User: The target is a DinB family protein: MSTEAQVLAHTMEKTREYTRMYLDKLVDQDPHRRFVCEGKELNTVYWLVAHIASTQNGLLLMATDGPFEKFSWAKHFGRSSAGLPPEQCPPFAEVLGTFHRIHDKAIAHIASLSGSALTGPNRTGIAIIGTTVRDVIVHAIRHEGLHTGHLSWLCKLYGIKTM

The starting minibinder is: DEDEDFDEEELNRAGLIAFDILLEILLDDDNDDGEITREAVLEQLKKKKLSLSQMELVVSVLERYFAYKGMELFISEEEQEALVQ

Backbone model:
């Protein structure tokens, strides 16, 4: 029998499987390539990977008393951020490593949460997310899924066949 | 007495600002031990250039976060007014 925490962690795993699939298709591409749609610049592959890692470190680890991790570039890829110019960015391999490591830590941490921890208060202070730790976790899962959708469209813009 | 004239959007914005402040402090290159000090919070609040009403909301969120961590944060009305100046 699976606990609610285990179901949430499993959902995180299944969500990341799709993200990894798209990123694998992009392995030979320049992750800093910027596409324009209707005169608006789209976020890059690099920004999306860095942004997901930074967001999960905050929402899934810091906000839930999990093993929050300091990495120097995180502050540049938060919500609505411009990121860094490519020449100031760490190598993409380093960012990918952090992206995977943060998710693995978050999975283990979230799977370990008790039912009472899940009903505990949302500690982010961001009311629109909801009132509980559960709501924070659900938001973080949806947030990655949203950006995975952006990655799938970026694959099309690179001219790469997807699913 | 007259109620405060804020809406859910102002409350949500305050939460985002407070969360960003905590992350900026925790991720600072010079913050090796992961400590969130009162002085670091005050410096970040000054940088955000908030209105007084925003400051009051953001401070209340930060005080609640400190309480959850078993810590105390107190920023007086006088200090909040000075930070807005």
């Amino acid at each position: 029998m699976s606990t609610e925490a285990q179901v949430l962690a499993h959902t995180m795993e299944k969500t990341r499987e799709y993200t990894r699939m798209y990123l694998d298709k992009l392995v030979d591409q320049d992750p800093h390539r910027r596409f324009v749609c209707e005169g608006k610049e789209l976020n890059t592959v690099y920004w999306l990977v860095a942004h997901i890692a930074s967001t999960q470190n905050g929402l899934l680890l810091m906000a839930t008393d999990g093993p929050f991790e300091k990495f120097s570039w995180a502050k540049h890829f938060g919500r609505s951020s411009a990121g860094l110019p490519p020449e100031q960015c760490p190598p993409f391999a380093e960012v990918l490593g952090t992206f995977h490591r943060i998710h693995d830590k978050a999975i283990a941490h979230i799977a370990s949460l008790s039912g009472s921890a899940l009903t505990g208060p949302n500690r982010t202070g961001i009311a629109i997310i909801g009132t509980t730790v559960r709501d924070v976790i659900v938001h973080a899962i949806r947030h990655e899924g949203l950006h995975t959708g952006h990655l799938s469209w970026l694959c099309k813009l690179y001219g790469i066949k997807t699913m | 007495d007259e109620d405060e004239d804020f809406d859910e959007e102002e409350l949500n914005r305050a939460g985002l600002i407070a969360f960003d402040i905590l992350l900026e402090i925790l991720l600072d290159d010079d913050n090796d031990d992961g400590e969130i000090t009162r002085e670091a919070v005050l410096e970040q609040l000054k940088k955000k250039k908030l209105s007084l009403s925003q400051m009051e909301l953001v401070v209340s969120v930060l005080e609640r976060y400190f309480a959850y961590k078993g810590m105390e944060l107190f920023i007086s009305e006088e200090e909040q007014e000075a930070l807005v100046q």

All structures and effects on binding here are computed predictions, not measurements.

The first design swaps binder L27->Q and F74->N. L27, in helix 1, rests against target F68, K70, A74 and K75, while loop residue F74 has no stable contact. Is this bad news for predicted binding?

Advisor: No, good news: predicted binding rises. Q27 still meets target F68, K70 and A74, and hydrogen-bonds to the backbone of E69 and F71. N74 makes no lasting contact, so the likely reason is glutamine's amide pairing with the target loop's backbone. This becomes the parent, the design that further swaps build on.

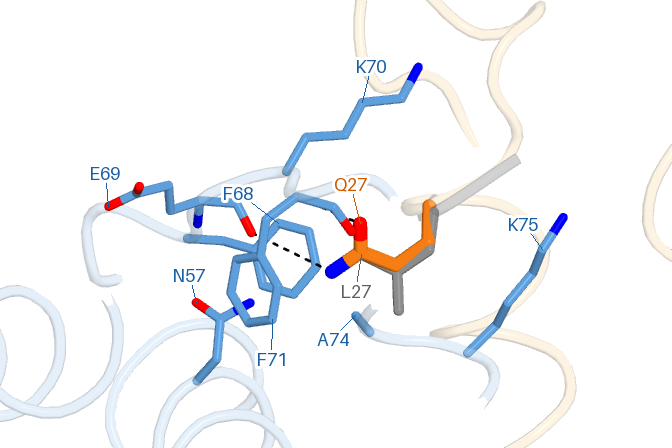
Binder L27->Q near target F68, E69, K70 and F71, with the old side chain gray, the new one orange and target residues blue. Throughout, dashed lines are the polar contacts of just the one model drawn; the text counts only contacts that most of the models share.

User: Next come N12->Y, I17->V and Q27->E in helix 1. N12 hydrogen-bonds to target I128's backbone, I17 grazes target R79, and Q27 holds the loop backbone. Is predicted binding up, down or flat?

Advisor: Far down, so the parent stays. No reliable pose emerges, leaving no contacts to explain it. Tyrosine may be too bulky at position 12, and glutamate lacks glutamine's hydrogen-bond donor.

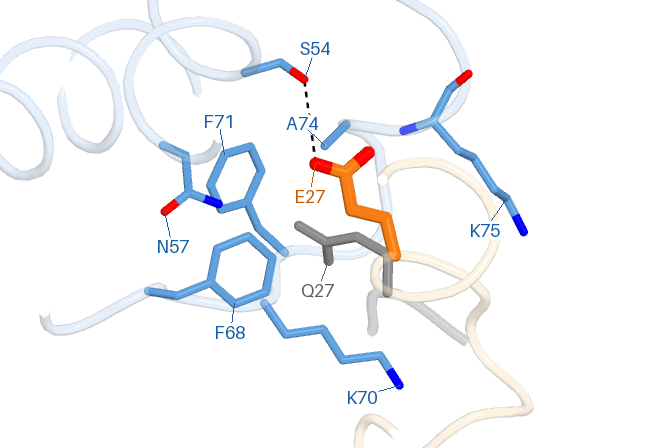
Binder Q27->E with target F68, K70, F71 and A74.

User: Take E8->L and N12->T in helix 1, with V61->I in helix 3. E8 has no stable contact, N12 bonds to target I128, and V61 grazes target G125. Is the predicted effect on affinity positive, negative or null?

Advisor: Positive, and this becomes the parent. L8 lies against target A127 and I128, T12 keeps the backbone bond, and I61 remains marginal. Covering that nonpolar patch plausibly helps, though no swap is isolated.

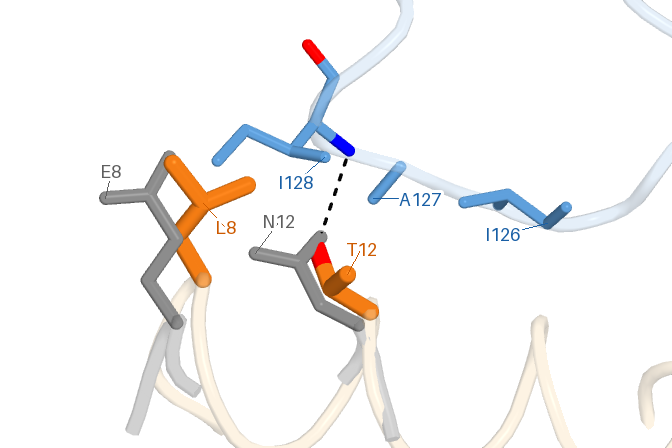
Binder N12->T and E8->L beside target I126, A127 and I128.

User: Now L11->R and M71->K. L11, in helix 1, skims target G125 and A127, and loop residue M71 has no regular partner. Is my colleague right to expect weaker binding?

Advisor: No, predicted binding is comparable, and the parent stays. R11 settles against target A127, while K71 makes no lasting contact. The added contact may be too peripheral to matter here.

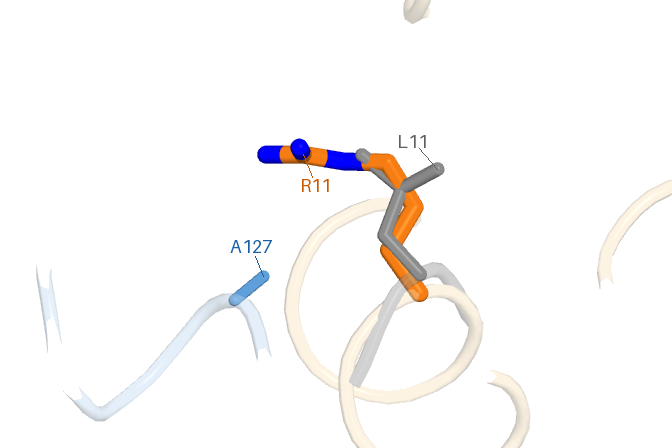
Binder L11->R beside target A127.

User: Do Q27->E and Y68->E cost any predicted binding? Q27 bonds to target E69 and F71. Y68, in helix 3, hydrogen-bonds to target D65 and leans on R123.

Advisor: Yes, predicted binding drops, so neither is kept. E27 touches target A74 and bonds to K75's backbone instead, and E68 only grazes target P121 and R123. Binder D29 gains a backbone bond to target K70, but binder K69 sits near the like-charged target R123. Losing the original hydrogen bonds at either site could be responsible.

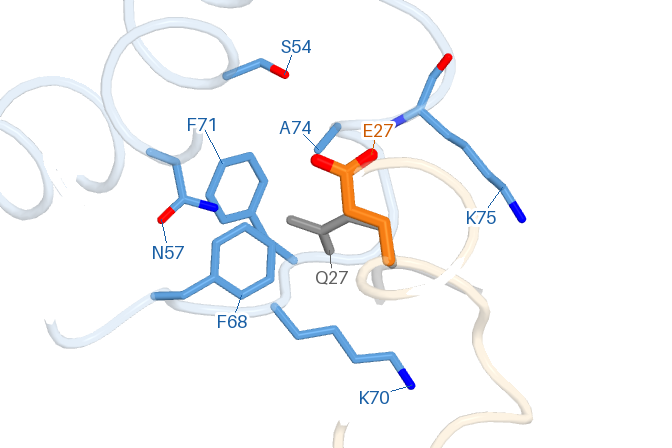
Binder Q27->E with target F71, A74 and K75.

User: Compare the parent with a design carrying L16->D, Q27->L and D32->E. L16, in helix 1, contacts target R79 and I126, Q27 holds the loop backbone, and loop residue D32 brushes target K70. Which is predicted to bind more tightly?

Advisor: The parent, by far, so it stays. D16 forms a salt bridge with target R79 but leaves I126, L27 loses the backbone bonds, and E32 remains marginal. Binder D20's salt bridge to target R79 and binder Y68's bond to target D65 also vanish. The new charge pair apparently cannot repay these losses.

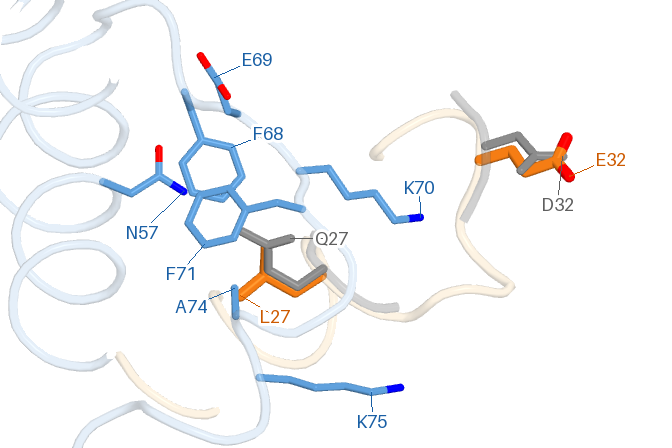
Binder Q27->L and D32->E near target E69, K70 and F71.

User: Are E43->K in helix 2 and S60->L in helix 3 bad news for predicted binding? Neither old residue has a stable target contact.

Advisor: No, the prediction is neutral, and the parent stays. K43 and L60 make no lasting contact either, which probably explains it.

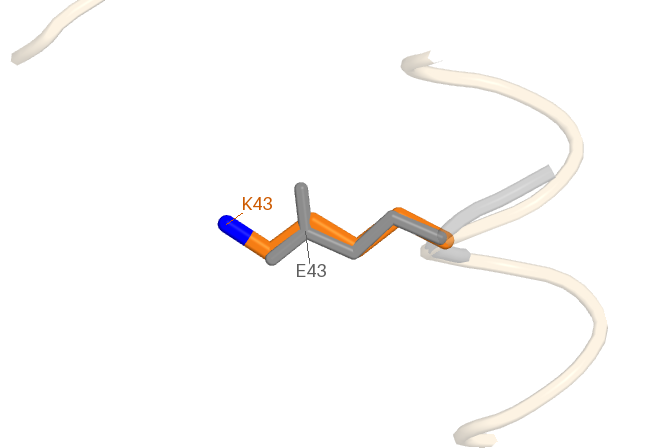
Binder E43->K, with no target residue close enough to draw.

User: Next are Q27->R, N31->S and Y68->W. Q27 bonds to target E69 and F71, loop residue N31 has a backbone bond with target K70, and Y68 engages target D65 and R123. Is predicted binding up, down or flat?

Advisor: Down, so none is kept. R27 bonds to target A74's backbone instead, S31 only grazes target K70, and W68 touches target D65 and R123 without the hydrogen bond. Binder F19 also leaves target A63. Each swap gives up an existing hydrogen bond, so the blame may be shared.

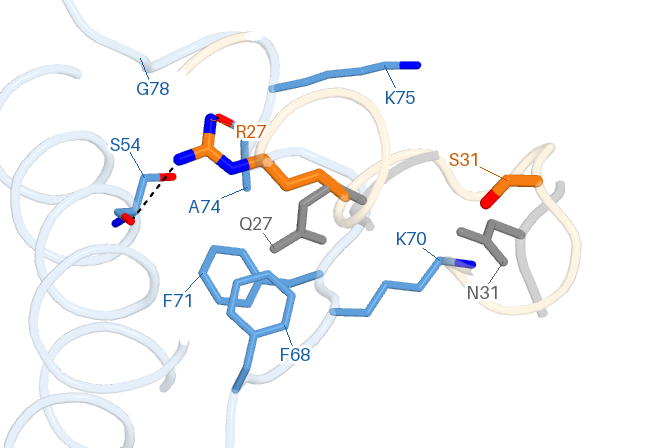
Binder Q27->R and N31->S near target K70, A74 and K75.

User: Consider L11->R, F66->M and V84->A. L11 skims target G125 and A127, while F66 in helix 3 and V84 in the tail lack stable contacts. My colleague expects poorer binding. Do you agree?

Advisor: No, it is predicted to bind more strongly and becomes the parent. R11 meets target A127 and binder I61 closes onto target G125, while binder F19 leaves target A63. M66 and A84 make no lasting contact. L11->R brought no gain alongside M71->K, so the contacts do not fully explain this, though helix 3 may sit differently.

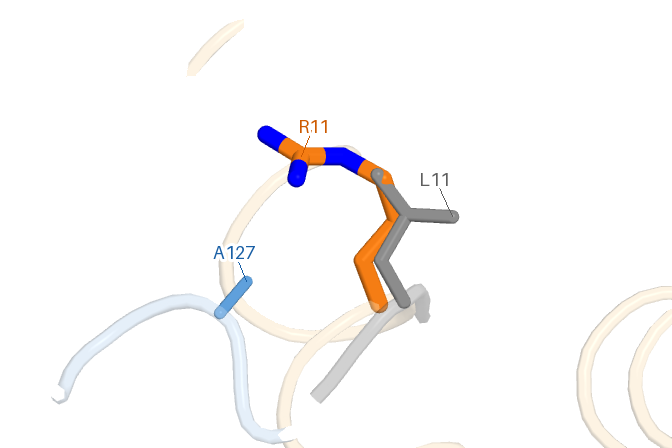
Binder L11->R next to target A127.

User: Do F19->I, Q27->M and Y65->V cost any predicted binding? F19, in helix 1, nestles among target G58, L59, M62, T124 and I126. Q27 holds the loop backbone, and Y65, in helix 3, brushes target M62 and R123.

Advisor: Yes, the predicted loss is large, and the parent stays. The binder cannot be placed reliably, so reasons are guesses: isoleucine may underfill the ring's site, and methionine lacks the amide.

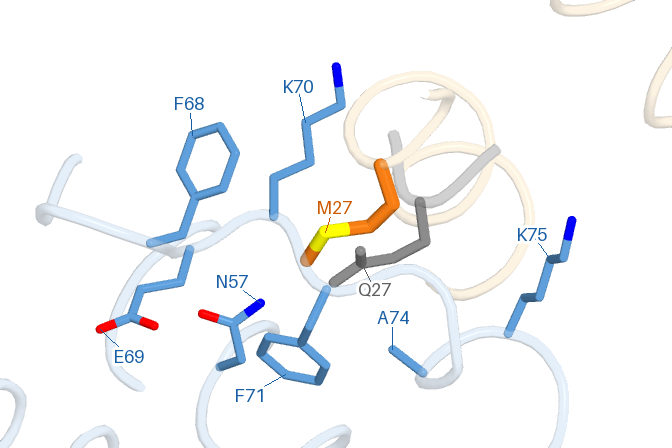
Binder Q27->M with target F68, E69, K70 and F71.

User: Compare G15->M, F19->M and K69->M with the parent. G15, in helix 1, skims target T124, G125 and I126, F19 fills the neighbouring nonpolar site, and K69, in helix 3, forms a salt bridge with target D65. Which is predicted to bind more tightly?

Advisor: The parent, by a wide margin, so it stays. This design has no trustworthy pose. Crowding at position 15, the missing ring and the removed charge are all possible causes.

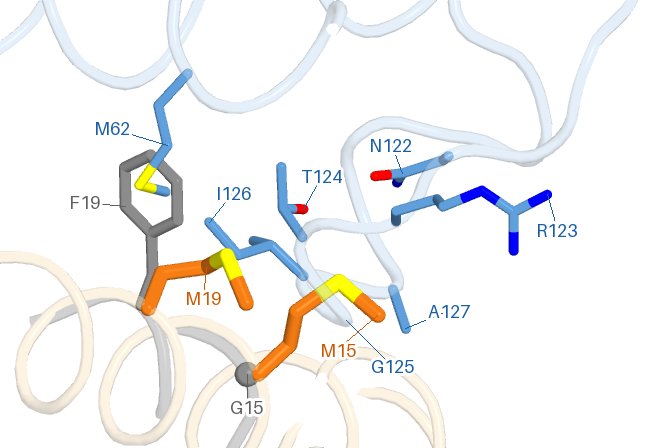
Binder F19->M and G15->M, laid onto the parent's pose, near target M62, T124, G125 and I126.

User: Now L8->F, L16->I and Q27->M. In this parent L8 touches target A127, L16 meets target R79 and I126, and Q27 bonds to target E69 and F71. Bad news for predicted binding?

Advisor: Yes, predicted binding suffers, and none is kept. F8 adds target I128 and I16 keeps its partners, but M27 lies along the loop without hydrogen bonds. Binder F19 regains target A63, while binder R11, D20 and L23 lose target A127, R79 and F68, respectively. Added packing apparently cannot offset the lost bonds and contacts.

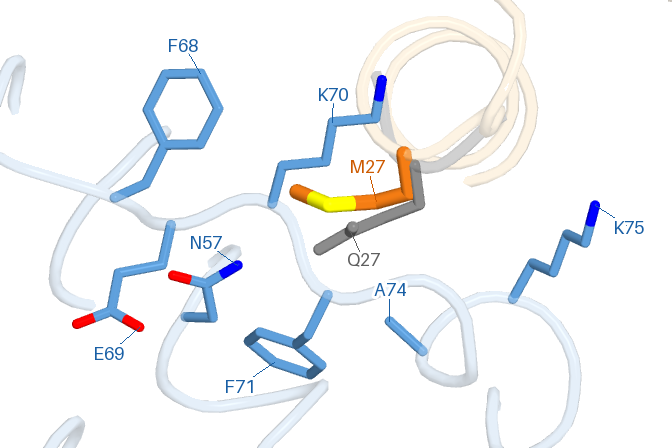
Binder Q27->M beside target F68, E69, K70 and A74.

User: Is predicted binding up, down or flat after L16->M and S60->L? L16 rests on target R79 and I126, and S60 has no regular partner.

Advisor: Flat, so the parent stays. M16 keeps both partners and L60 finds none. Binder F19 gains target A63 as binder I61 loosens from target G125. Flexible, nonpolar methionine seems an adequate substitute for leucine here.

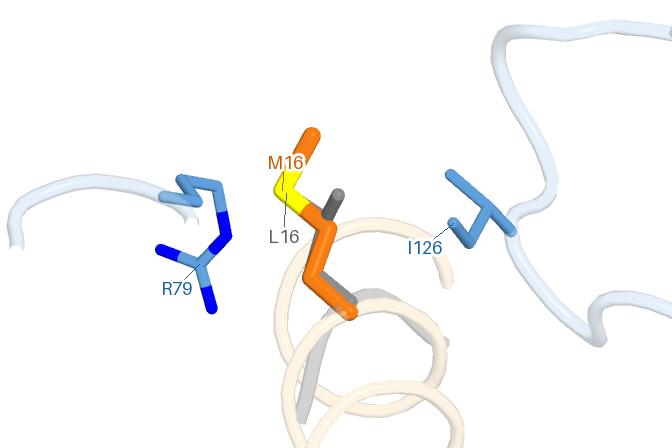
Binder L16->M with target R79 and I126.

User: Take L16->M, Q27->N and E43->K. L16 touches target R79 and I126, Q27 bonds to target E69 and F71, and E43 has no stable contact. Is the predicted effect positive, negative or null?

Advisor: Null, and the parent stays. M16 keeps its contacts, K43 has none, and N27 retains target A74 and the F71 backbone bond. Binder L23 and Y65 settle onto target G58 and R123, while binder I61 loosens from target G125. The shorter amide may suffice because it still reaches target F71.

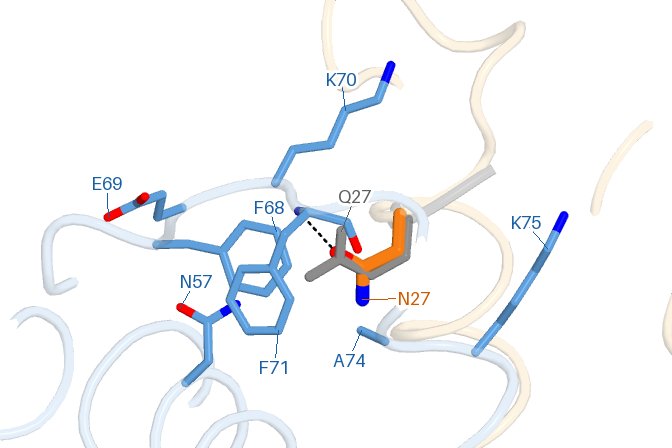
Binder Q27->N near target E69, F71 and A74.

User: Next come L8->M, I17->V and D32->F. L8 touches target A127, while I17 and D32 just brush target R79 and K70. Is my colleague right to expect weaker binding?

Advisor: No, predicted binding is comparable, and the parent stays. M8 still covers target A127, and V17 and F32 remain marginal, which probably explains the tolerance.

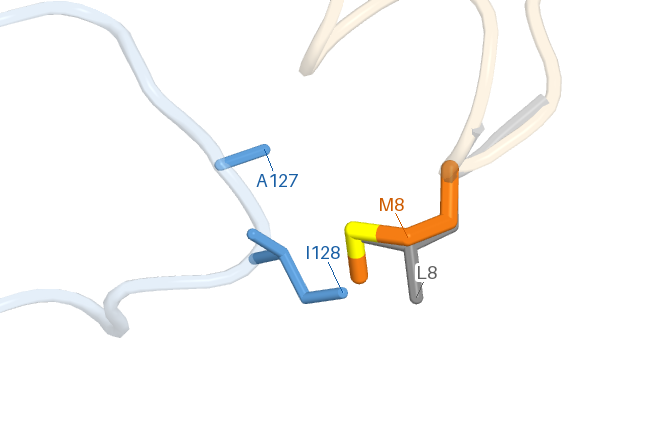
Binder L8->M beside target A127 and I128.

User: Do L22->F, D32->E and I61->N cost any predicted binding? L22, in helix 1, lies against target M62, D32 grazes target K70, and I61 rests on target G125.

Advisor: Yes, predicted binding falls, so none is kept. All three new residues only skim those partners. Phenylalanine may fit poorly beside target M62, or polar asparagine may fail to replace isoleucine's packing.

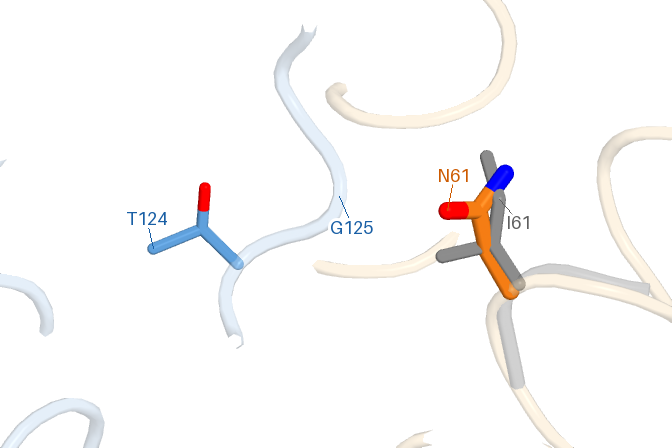
Binder I61->N near target T124 and G125.

User: Compare R11->H, L23->F and N31->F with the parent. R11 touches target A127, L23 in helix 1 meets target M62 and F68, and N31 has a backbone bond with target K70. Which is predicted to bind more tightly?

Advisor: The parent, which stays. H11 only grazes target G125 and A127, and F31 keeps the backbone bond. F23 reaches target S54, G58, F68 and A74, but both it and binder L22 lose target M62. The larger ring may disturb the packing around that methionine.

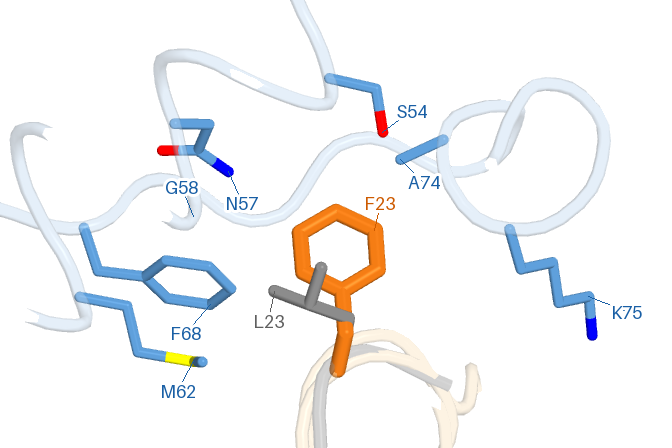
Binder L23->F among target S54, G58, M62 and F68.

User: Are L8->S, I17->M and Y65->K bad news for predicted binding? L8 covers target A127, I17 grazes target R79, and Y65 brushes target M62 and R123.

Advisor: Yes, predicted binding suffers badly, and none is kept. S8 loses contact, M17 stays marginal, and K65 bonds to target R123's backbone and touches T124. Binder L23 gains target G58, but binder R11 and L22 lose target A127 and M62, and binder T12 loses its backbone bond. The start of helix 1 may loosen through either the small polar serine or the lysine's new contacts.

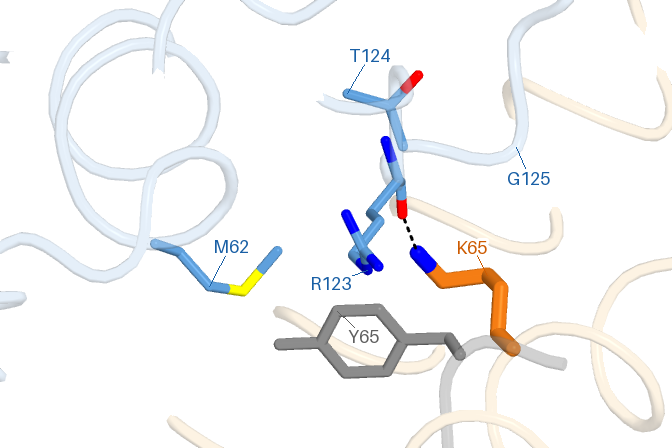
Binder Y65->K near target M62, R123 and T124.

User: Which design is best overall, and what does this target want?

Advisor: The best carries E8->L, L11->R, N12->T, L27->Q, V61->I, F66->M, F74->N and V84->A, and is predicted to bind far better than the start: DEDEDFDLEERTRAGLIAFDILLEILQDDDNDDGEITREAVLEQLKKKKLSLSQMELVVSILERYMAYKGMELNISEEEQEALAQ

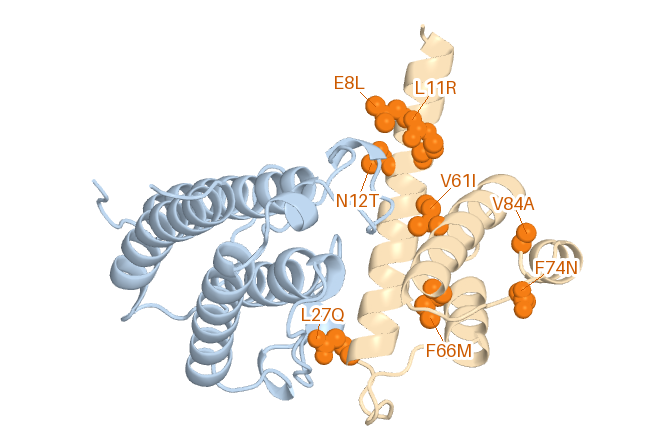
The final complex, with the target pale blue, the binder pale orange and side chains that differ from the start as orange spheres.

The predictions favor a nonpolar face on binder helix 1: leucine or methionine at 8 and 16, phenylalanine at 19, and leucines at 22, 23 and 26 around target M62 and F68. Binder R11 and I61 add packing on target A127 and G125.

Around that face, they favor an amide at binder 27 for target F71's backbone, threonine at 12 for target I128's backbone, and binder Y68 and K69 for target D65. Binder D20 and D29 pair with target R79 and K75, while binder D28 and N31 make backbone bonds with target K70.

Designs fare worse in the predictions with charged or nonpolar residues at binder 27, small polar residues at 8, 16 or 61, extra bulk at 12, 15, 22 or 23, or replacements for F19 or Y68. Those swaps all come in combinations, so each warning is an inference.